# Design review: a minibinder against a secreted salivary protein of Culicoides nubeculosus

Target, the Culicoides nubeculosus secreted salivary protein: MMKFSICFILISYFTFATAFKGTCHIYSAGGGRALNPHPTSWRLMASSASVPRVIDEDGKIGWSGGVMCAFGNGEIFVYDRNAQQNKGPNCKWNLKKSGAYYTIENQQYKGSYIGIYGQIVYGRKKTRLDSNPEHFQLKC

Starting binder: SLEALKKLKALKKREQREMVAQADKMVAAEAKADAGDEAAKVEYARLWKEFNEMKDNFDKEYEEIEKEL

Predicted complex (target, then binder):
Amino acid sequence: MMKFSICFILISYFTFATAFKGTCHIYSAGGGRALNPHPTSWRLMASSASVPRVIDEDGKIGWSGGVMCAFGNGEIFVYDRNAQQNKGPNCKWNLKKSGAYYTIENQQYKGSYIGIYGQIVYGRKKTRLDSNPEHFQLKC
Amino acid sequence: SLEALKKLKALKKREQREMVAQADKMVAAEAKADAGDEAAKVEYARLWKEFNEMKDNFDKEYEEIEKEL
Repeated sequence: MMKFSICFILISYFTFATAFKGTCHIYSAGGGRALNPHPTSWRLMASSASVPRVIDEDGKIGWSGGVMCAFGNGEIFVYDRNAQQNKGPNCKWNLKKSGAYYTIENQQYKGSYIGIYGQIVYGRKKTRLDSNPEHFQLKC
Repeated sequence: SLEALKKLKALKKREQREMVAQADKMVAAEAKADAGDEAAKVEYARLWKEFNEMKDNFDKEYEEIEKEL
């Protein structure tokens, strides 16, 4: 009984964690960097200021006016939430726990995770080191 | 293995150094392109392509070392 209950709870917890909804600050695992749109190009950039991001059950991440959308070249832009360009899976993400942190994988470009290098935000493969640029802290 | 962990930590340090240096060049080129410099627009695109190639090469290096864990 307890073995099966523990496994069921762990499976349920893992499944529930991948279907997250909420309003959270998203910080780099190394600290001090948060995800913000570039003021003119709307490219996703890294900076020291953080604004809470709305995370929808379907995986959209952004704020009331916009969502983050990936492209095949690794660029990530913020688009108006109601724009036609926002309807595809490239504008949806999977947040998954990875050690003490989270990874943020694009639903269309599987295996592409949000990473930070200085001010540049970019899609990259996940590594096994928790503090690598593709790992994030959530403060909800 | 301890040797593999040492290699991964060294790779992380080199990746951060090299990728951040490239990112700084890209930010500078983007600023010039935003100010209307057409040559900087071309340079930004070139730097972005190079950034992708660097990232892909680091990903391969990580994959090789991680096999040793």

All structures and binding outcomes described here were predicted by computer, not measured.

## 1. Phe51→Gln

Binder Phe51, on helix 2, rested against target Tyr117, Ile120 and Tyr122. Replacing it with glutamine was predicted to weaken binding greatly relative to the starting design. No reliable bound arrangement emerged. A polar amide was probably a poor substitute for a ring covering this hydrophobic patch.

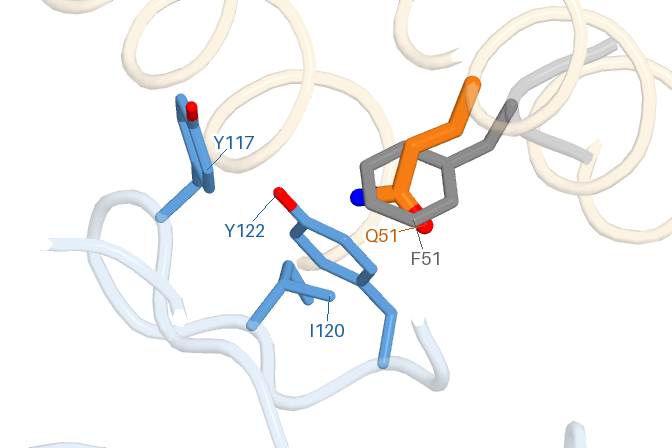
Binder Phe51→Gln beside target Tyr117, Ile120 and Tyr122, with the old side chain in gray, the new one in orange and target residues in blue. Here and below, any dashes link polar atoms that lie close in one sampled model; the description keeps to bonds found in a majority of the models.

## 2. Met19→Tyr

On helix 1, binder Met19 lay against target Tyr117. With tyrosine there, predicted binding was much weaker than for the starting design, and the binder could not be placed with confidence. The rigid ring may not have fitted where flexible methionine did.

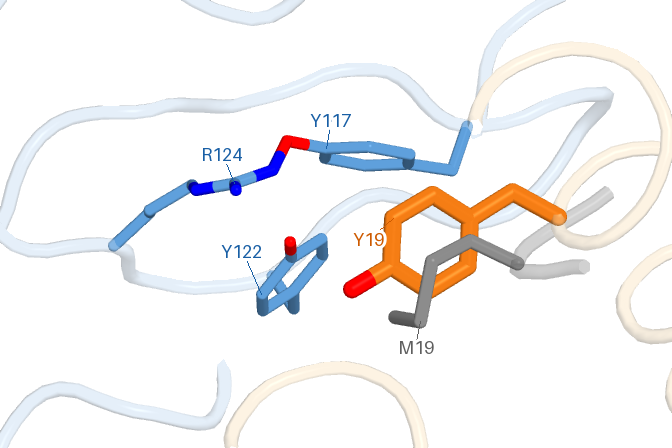
Binder Met19→Tyr near target Tyr117, Tyr122 and Arg124.

## 3. Glu15→Tyr

Glu15, on the binder's first helix, formed a hydrogen bond with target Tyr117 and a salt bridge with target Arg124. Tyrosine was predicted to weaken binding sharply. The complex was too uncertain to interpret, but losing the negative charge opposite the arginine was a plausible cause.

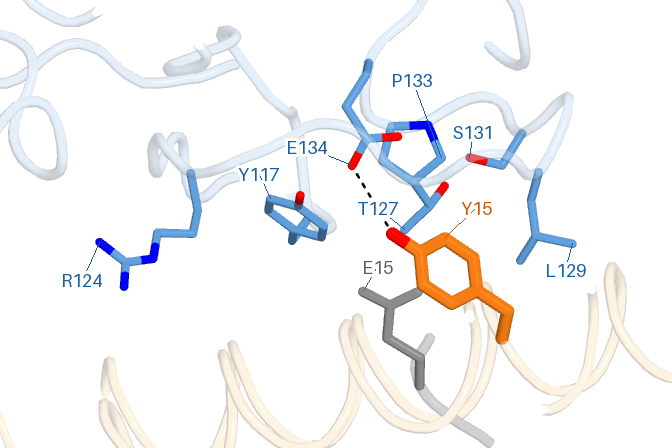
Binder Glu15→Tyr among target residues including Tyr117, Arg124 and Leu129.

## 4. Asn52→His

Binder Asn52, on helix 2, touched target Tyr122 and hydrogen-bonded to it. Histidine left predicted binding essentially unchanged, so the starting design remained the best so far.

The new ring only grazed target Glu75, which lost its contact with binder Trp48. The original hydrogen bond apparently contributed little, since it disappeared at no clear cost.

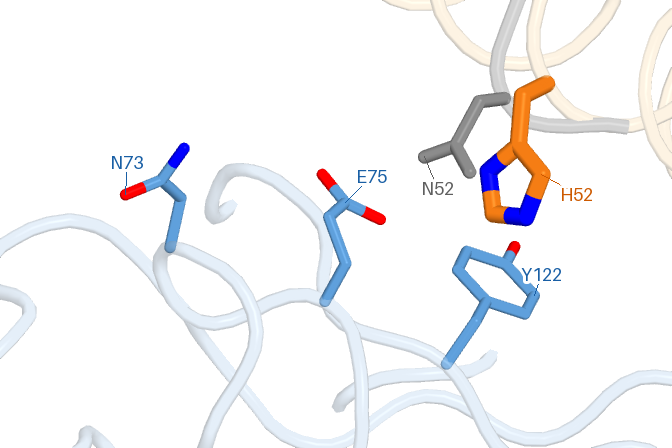
Binder Asn52→His with target Asn73, Glu75 and Tyr122.

## 5. Val20→Ile + Asn52→Tyr

Binder Val20, on helix 1, contacted target Tyr117 and Gly118, while binder Asn52 engaged target Tyr122. Together, the substitutions were predicted to strengthen binding greatly, and this candidate became the best design so far.

Binder Ile20 kept the contact with target Tyr117. Binder Tyr52 lay against target Glu75 and Tyr122 and hydrogen-bonded to the target backbone at Glu75 and Gly123. Elsewhere, binder Gln16 reached target Tyr117 and binder Glu30 reached target His38, while binder Ala23, Trp48 and Phe51 lost some packing. Tyrosine's broad ring and far-reaching hydroxyl offered a likely explanation, although this candidate did not separate the two substitutions.

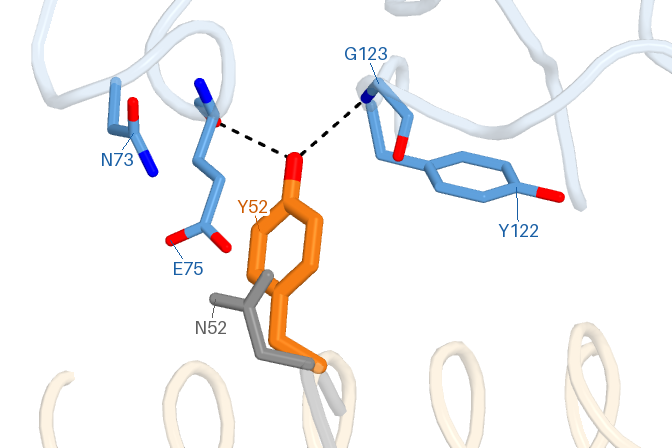
Binder Asn52→Tyr with target Asn73, Glu75, Tyr122 and Gly123.

## 6. Glu15→Lys + Glu30→Leu + Asp59→Ser + Glu66→Val

Binder Glu15 and Asp59 formed salt bridges with target Arg124 from opposite helices. Binder Glu30 engaged target His38 and Arg43, and binder Glu66 hydrogen-bonded to the backbone of target Arg128. Replacing all four acids weakened predicted binding severely compared with candidate 5.

No dependable complex was obtained. Stripping negative charge from a face that met arginines, while adding a lysine, probably spoiled the electrostatic match, though no single substitution could be blamed.

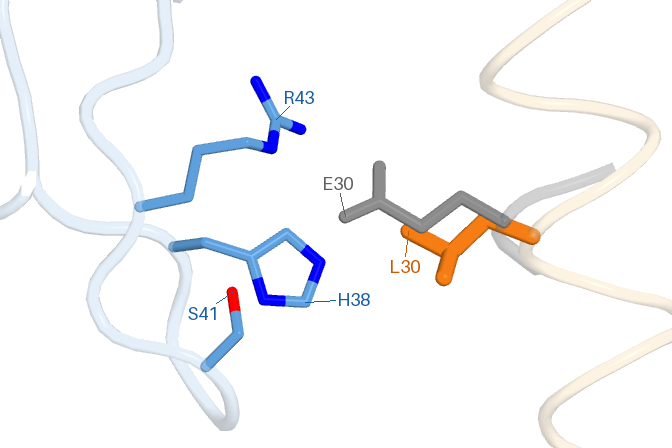
Binder Glu30→Leu, overlaid on the earlier design's pose, near target His38, Ser41 and Arg43.

## 7. Ala23→Trp

Binder Ala23, on helix 1, sat against target Ile120. Tryptophan was predicted to weaken binding markedly, and the binder's position became uncertain. The methyl group had probably allowed a close approach that a bulky indole obstructed.

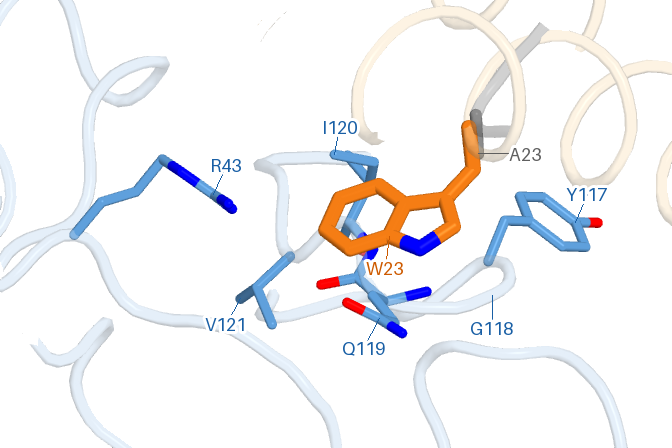
Binder Ala23→Trp, superposed on the earlier design's pose, near target Tyr117, Gly118, Gln119 and Ile120.

## 8. Ser1→Asn + Leu5→Glu + Glu30→Gln + Tyr52→Asn

Ser1 and Leu5, at the binder's amino-terminal end, had no lasting target contacts. Binder Glu30 engaged target His38 and Arg43, and binder Tyr52 met target Glu75, Tyr122 and Gly123. The combination made predicted binding far weaker.

Binder Asn1 and Glu5 stayed off the interface, while the new Gln30 merely brushed target Ser41 and the restored Asn52 brushed target Glu75. Losing the tyrosine's interactions, the glutamate's or both could have accounted for the decline.

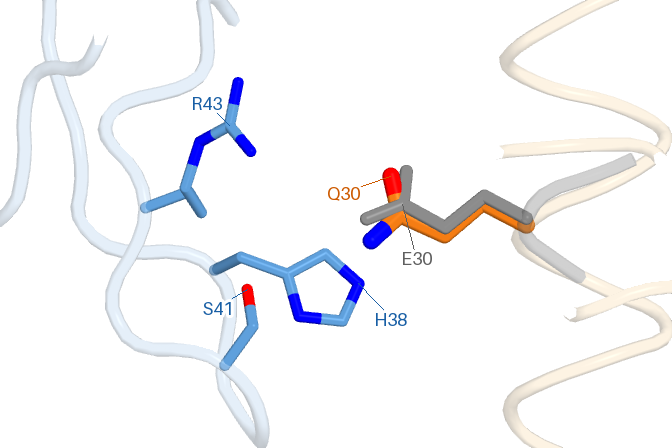
Binder Glu30→Gln beside target His38, Ser41 and Arg43.

## 9. Tyr52→Leu

This candidate changed only binder Tyr52, which contacted target Glu75 and Tyr122 and hydrogen-bonded to the nearby backbone. Leucine was predicted to weaken binding.

It made only a glancing contact with target Glu75. With binder Ile20 still present, the result showed that the tyrosine mattered in its own right, probably through reach and hydrogen bonding that a purely hydrophobic side chain lacked.

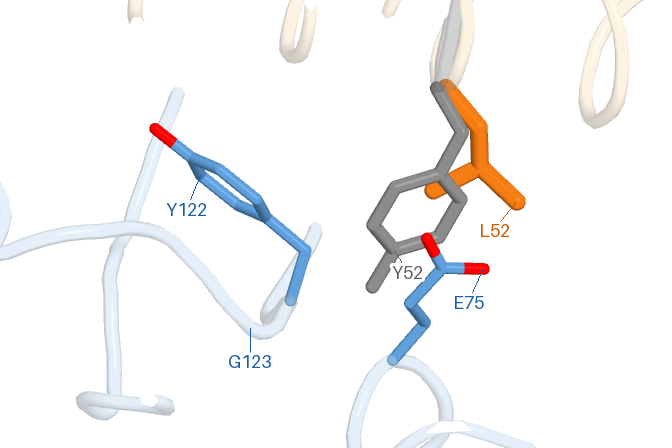
Binder Tyr52→Leu with target Glu75, Tyr122 and Gly123.

## 10. Glu15→Leu + Tyr62→Arg

Binder Glu15 engaged target Tyr117 and Arg124. Binder Tyr62, late in helix 2, touched target Thr127 and hydrogen-bonded to target Asn132. The pair of substitutions weakened modelled binding drastically.

The resulting contacts could not be trusted. Removing an acid and adding an arginine near a basic stretch of the target may both have hurt.

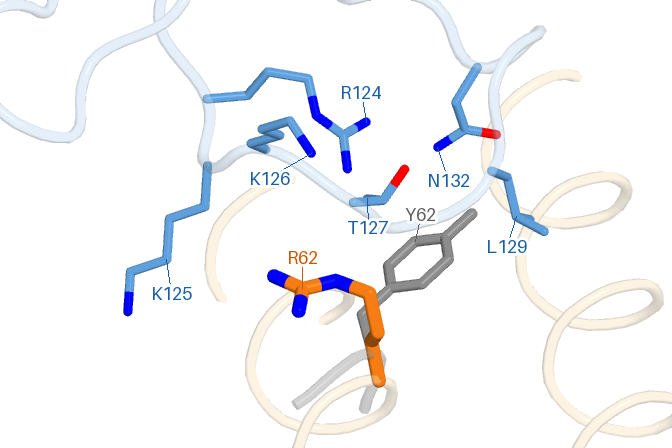
Binder Tyr62→Arg, overlaid on the earlier design's pose, near target Arg124, Lys125, Lys126, Thr127 and Asn132.

## 11. Glu30→Asp + Phe51→Lys + Tyr52→Met + Leu69→Lys

Binder Glu30 met target His38 and Arg43, and the binder's last residue, Leu69, leaned on target Arg128. Between those sites, binder Phe51 and Tyr52 together covered target Glu75, Ile120 and Tyr122. These substitutions were predicted to weaken binding greatly.

No convincing bound structure resulted. Losing both aromatic rings was a likely contributor, given candidates 1 and 9, but the effects were not separable.

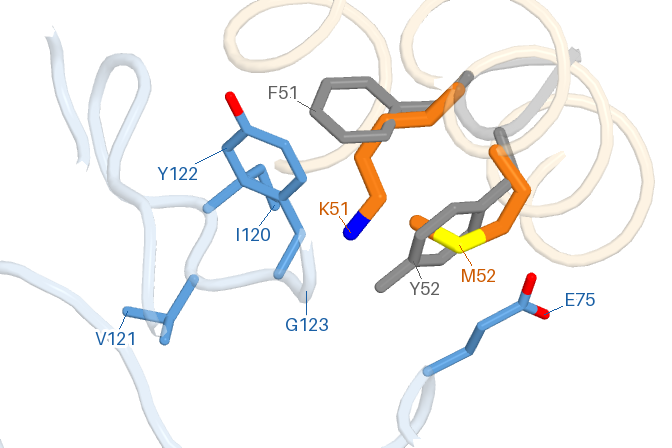
Binder Phe51→Lys + Tyr52→Met, placed on the earlier design's pose, with target Glu75, Ile120, Tyr122 and Gly123.

## 12. Phe51→Met + Leu69→Ile

Binder Phe51 contacted target Ile120 and Tyr122, and binder Leu69 contacted target Arg128. These hydrophobic replacements weakened predicted binding.

Binder Met51 retained only target Tyr122, and binder Ile69 made no persistent contact. Packing against target Leu129 was also lost, although binder Glu63 gained a salt bridge with target Lys126. Poorer coverage of the hydrophobic patch may have mattered, as may the lost terminal contact.

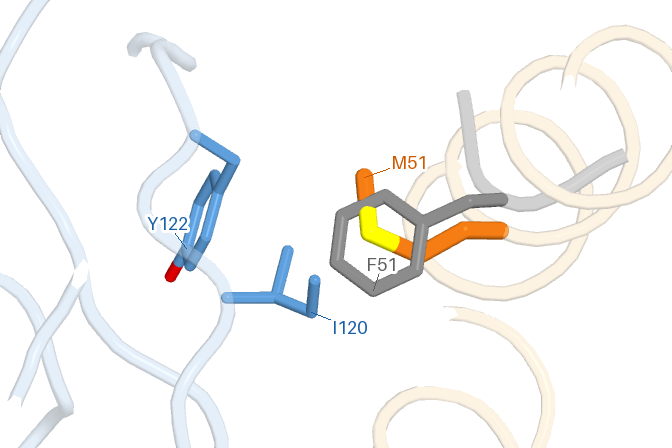
Binder Phe51→Met beside target Ile120 and Tyr122.

## 13. Gln16→Met

Binder Gln16, on helix 1, rested on target Tyr117. Methionine was predicted to weaken binding, leaving candidate 5 as the best design so far.

Binder Met16 still touched that tyrosine, and binder Ala23 and Phe51 regained contact with it. The contacts did not explain the decline.

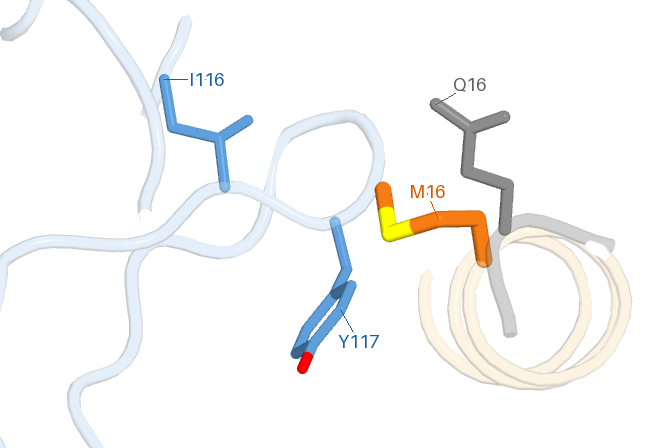
Binder Gln16→Met near target Ile116 and Tyr117.

## 14. Lys55→Leu

Binder Lys55, on helix 2, lay along target Tyr122 and Arg124. Leucine was predicted to strengthen binding, and the substitution was carried forward.

Binder Leu55 packed against target Tyr122. Binder Ala23 and Phe51 picked up target Tyr117 and binder Trp48 reached target Arg43, while binder Leu8 and Lys12 lost contacts with the target loop around Leu129. Leucine probably preserved the nonpolar packing of the lysine's stem while removing a positive charge beside target Arg124.

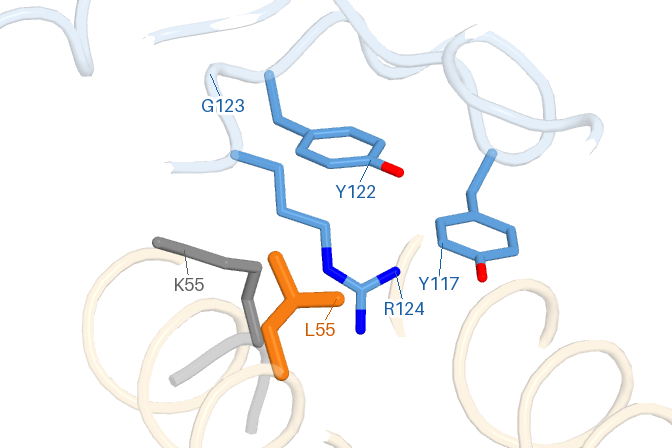
Binder Lys55→Leu with target Tyr117, Tyr122, Gly123 and Arg124.

## 15. Glu15→Tyr + Glu30→Tyr

In candidate 14, binder Glu15 still formed its salt bridge with target Arg124, whereas binder Glu30 only skimmed target His38 and Ser41. Tyrosines at both positions made predicted binding much weaker.

The binder had no well-defined placement. Glu15→Tyr alone had been damaging in candidate 3, so the missing salt bridge may have been enough, leaving the effect of binder Tyr30 unknown.

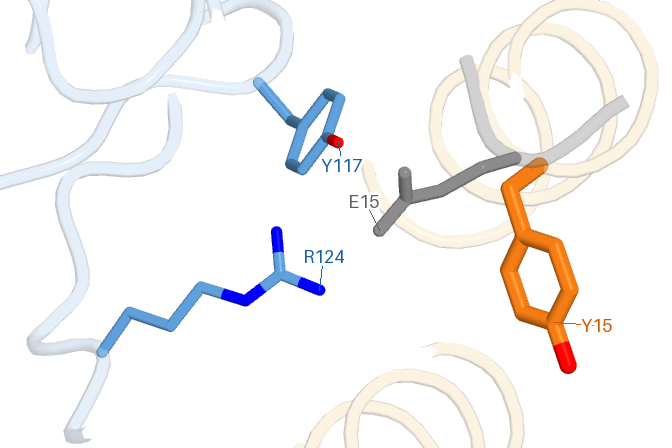
Binder Glu15→Tyr, superposed on the earlier design's pose, beside target Tyr117 and Arg124.

## 16. Gln16→Asn + Met26→Ile + Glu30→Gln + Ala45→Lys

On helix 1, binder Gln16 grazed target Tyr117, binder Met26 rested on target Ile120, and binder Glu30 lightly touched target His38 and Ser41. Binder Ala45, on helix 2, had no regular target partner. The set was predicted to strengthen binding over candidate 14, making this the best design so far.

Binder Gln30 now lay against target His38, binder Ile26 kept target Ile120, and binder Ile20 regained target Tyr117. The binder's Asn16 remained marginal and its Lys45 stayed off the interface. Helix 1 may have seated better, but no individual substitution could be credited. Glu30→Gln had also appeared in candidate 8, so that decline probably reflected the accompanying substitutions or the salt bridge that binder Glu30 then made.

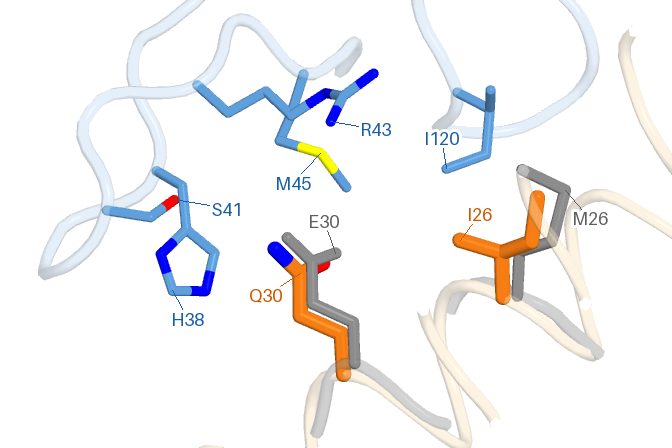
Binder Met26→Ile + Glu30→Gln with target His38, Ser41, Arg43, Met45 and Ile120.

## 17. Tyr62→Ser

In candidate 16, binder Tyr62 leaned against target Arg128. Serine left predicted binding about the same and was not adopted. It scarcely reached the arginine, suggesting that the ring's contact with this loop was dispensable.

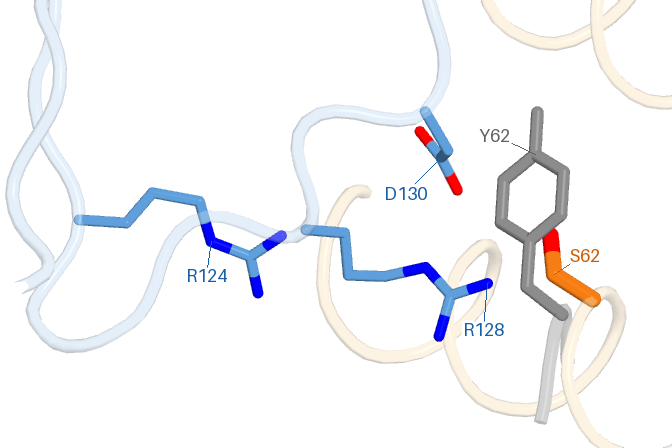
Binder Tyr62→Ser near target Arg124, Arg128 and Asp130.

## 18. Tyr52→Asn + Glu63→Lys

Binder Tyr52 still engaged target Glu75, Tyr122 and Gly123, and binder Glu63, further along helix 2, formed a salt bridge with target Lys126. The two substitutions were predicted to weaken binding relative to candidate 16.

Binder Asn52 hardly reached target Glu75, and binder Lys63 found no stable partner. Both the lost tyrosine and the charge reversal beside a target lysine were plausible causes.

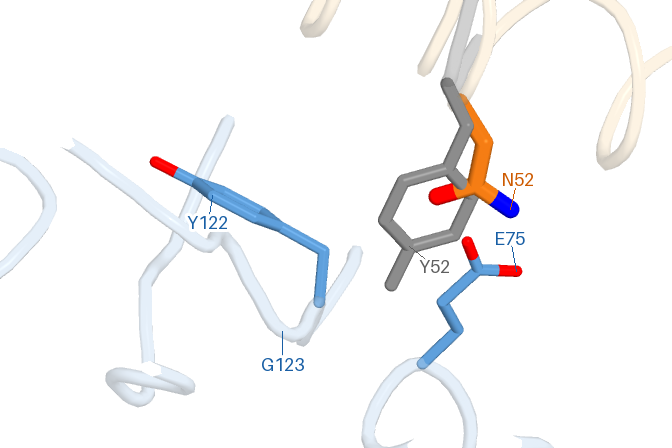
Binder Tyr52→Asn with target Glu75, Tyr122 and Gly123.

## The final design

Candidate 16 was the best overall, with a confidently modelled interface and predicted binding far stronger than at the start. It carried Gln16→Asn + Val20→Ile + Met26→Ile + Glu30→Gln + Ala45→Lys + Asn52→Tyr + Lys55→Leu.

Final binder: SLEALKKLKALKKRENREMIAQADKIVAAQAKADAGDEAAKVEYKRLWKEFYEMLDNFDKEYEEIEKEL

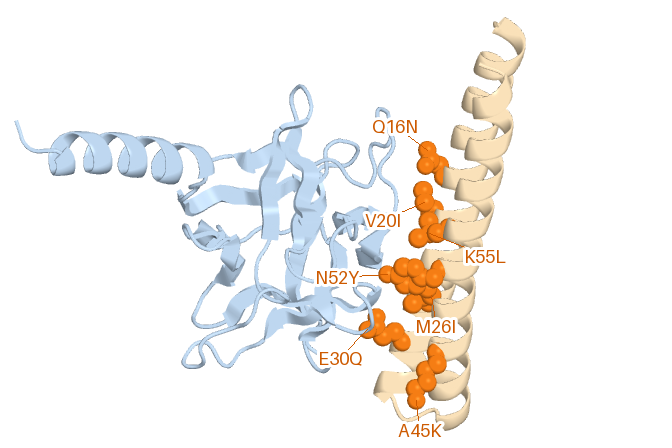
The final complex, with the target in pale blue, the binder in pale orange and side chains that differ from the start as orange spheres.

## What the predictions favored

The predictions favored close hydrophobic packing over the target's strand residues Tyr117, Ile120 and Tyr122. The binder supplied it through Met19, Ile20, Ala23, Ile26 and Val27 on helix 1, and Trp48, Phe51, Tyr52 and Leu55 on helix 2. Single substitutions in the binder supported flexible methionine at 19, a small residue at 23, phenylalanine at 51 and leucine over lysine at 55. At 52 they supported tyrosine, which combined ring packing with hydrogen bonds to the target backbone.

Beside this patch, the predictions favored acids facing target Arg124, Lys126 and Arg128. The evidence was strongest for binder Glu15, since every candidate that replaced it fared far worse. Binder Asp59, Glu63 and Glu66 also formed salt bridges in the final model, but were changed only in combinations. Binder position 62 tolerated serine, and position 30 accepted glutamine in the final context.

The changes to avoid, according to these predictions, were bulky aromatics at binder positions 19 and 23, polar residues at 51, loss of the tyrosine at 52 or the acid at 15, and probably any added positive charge opposite the target's basic stretch.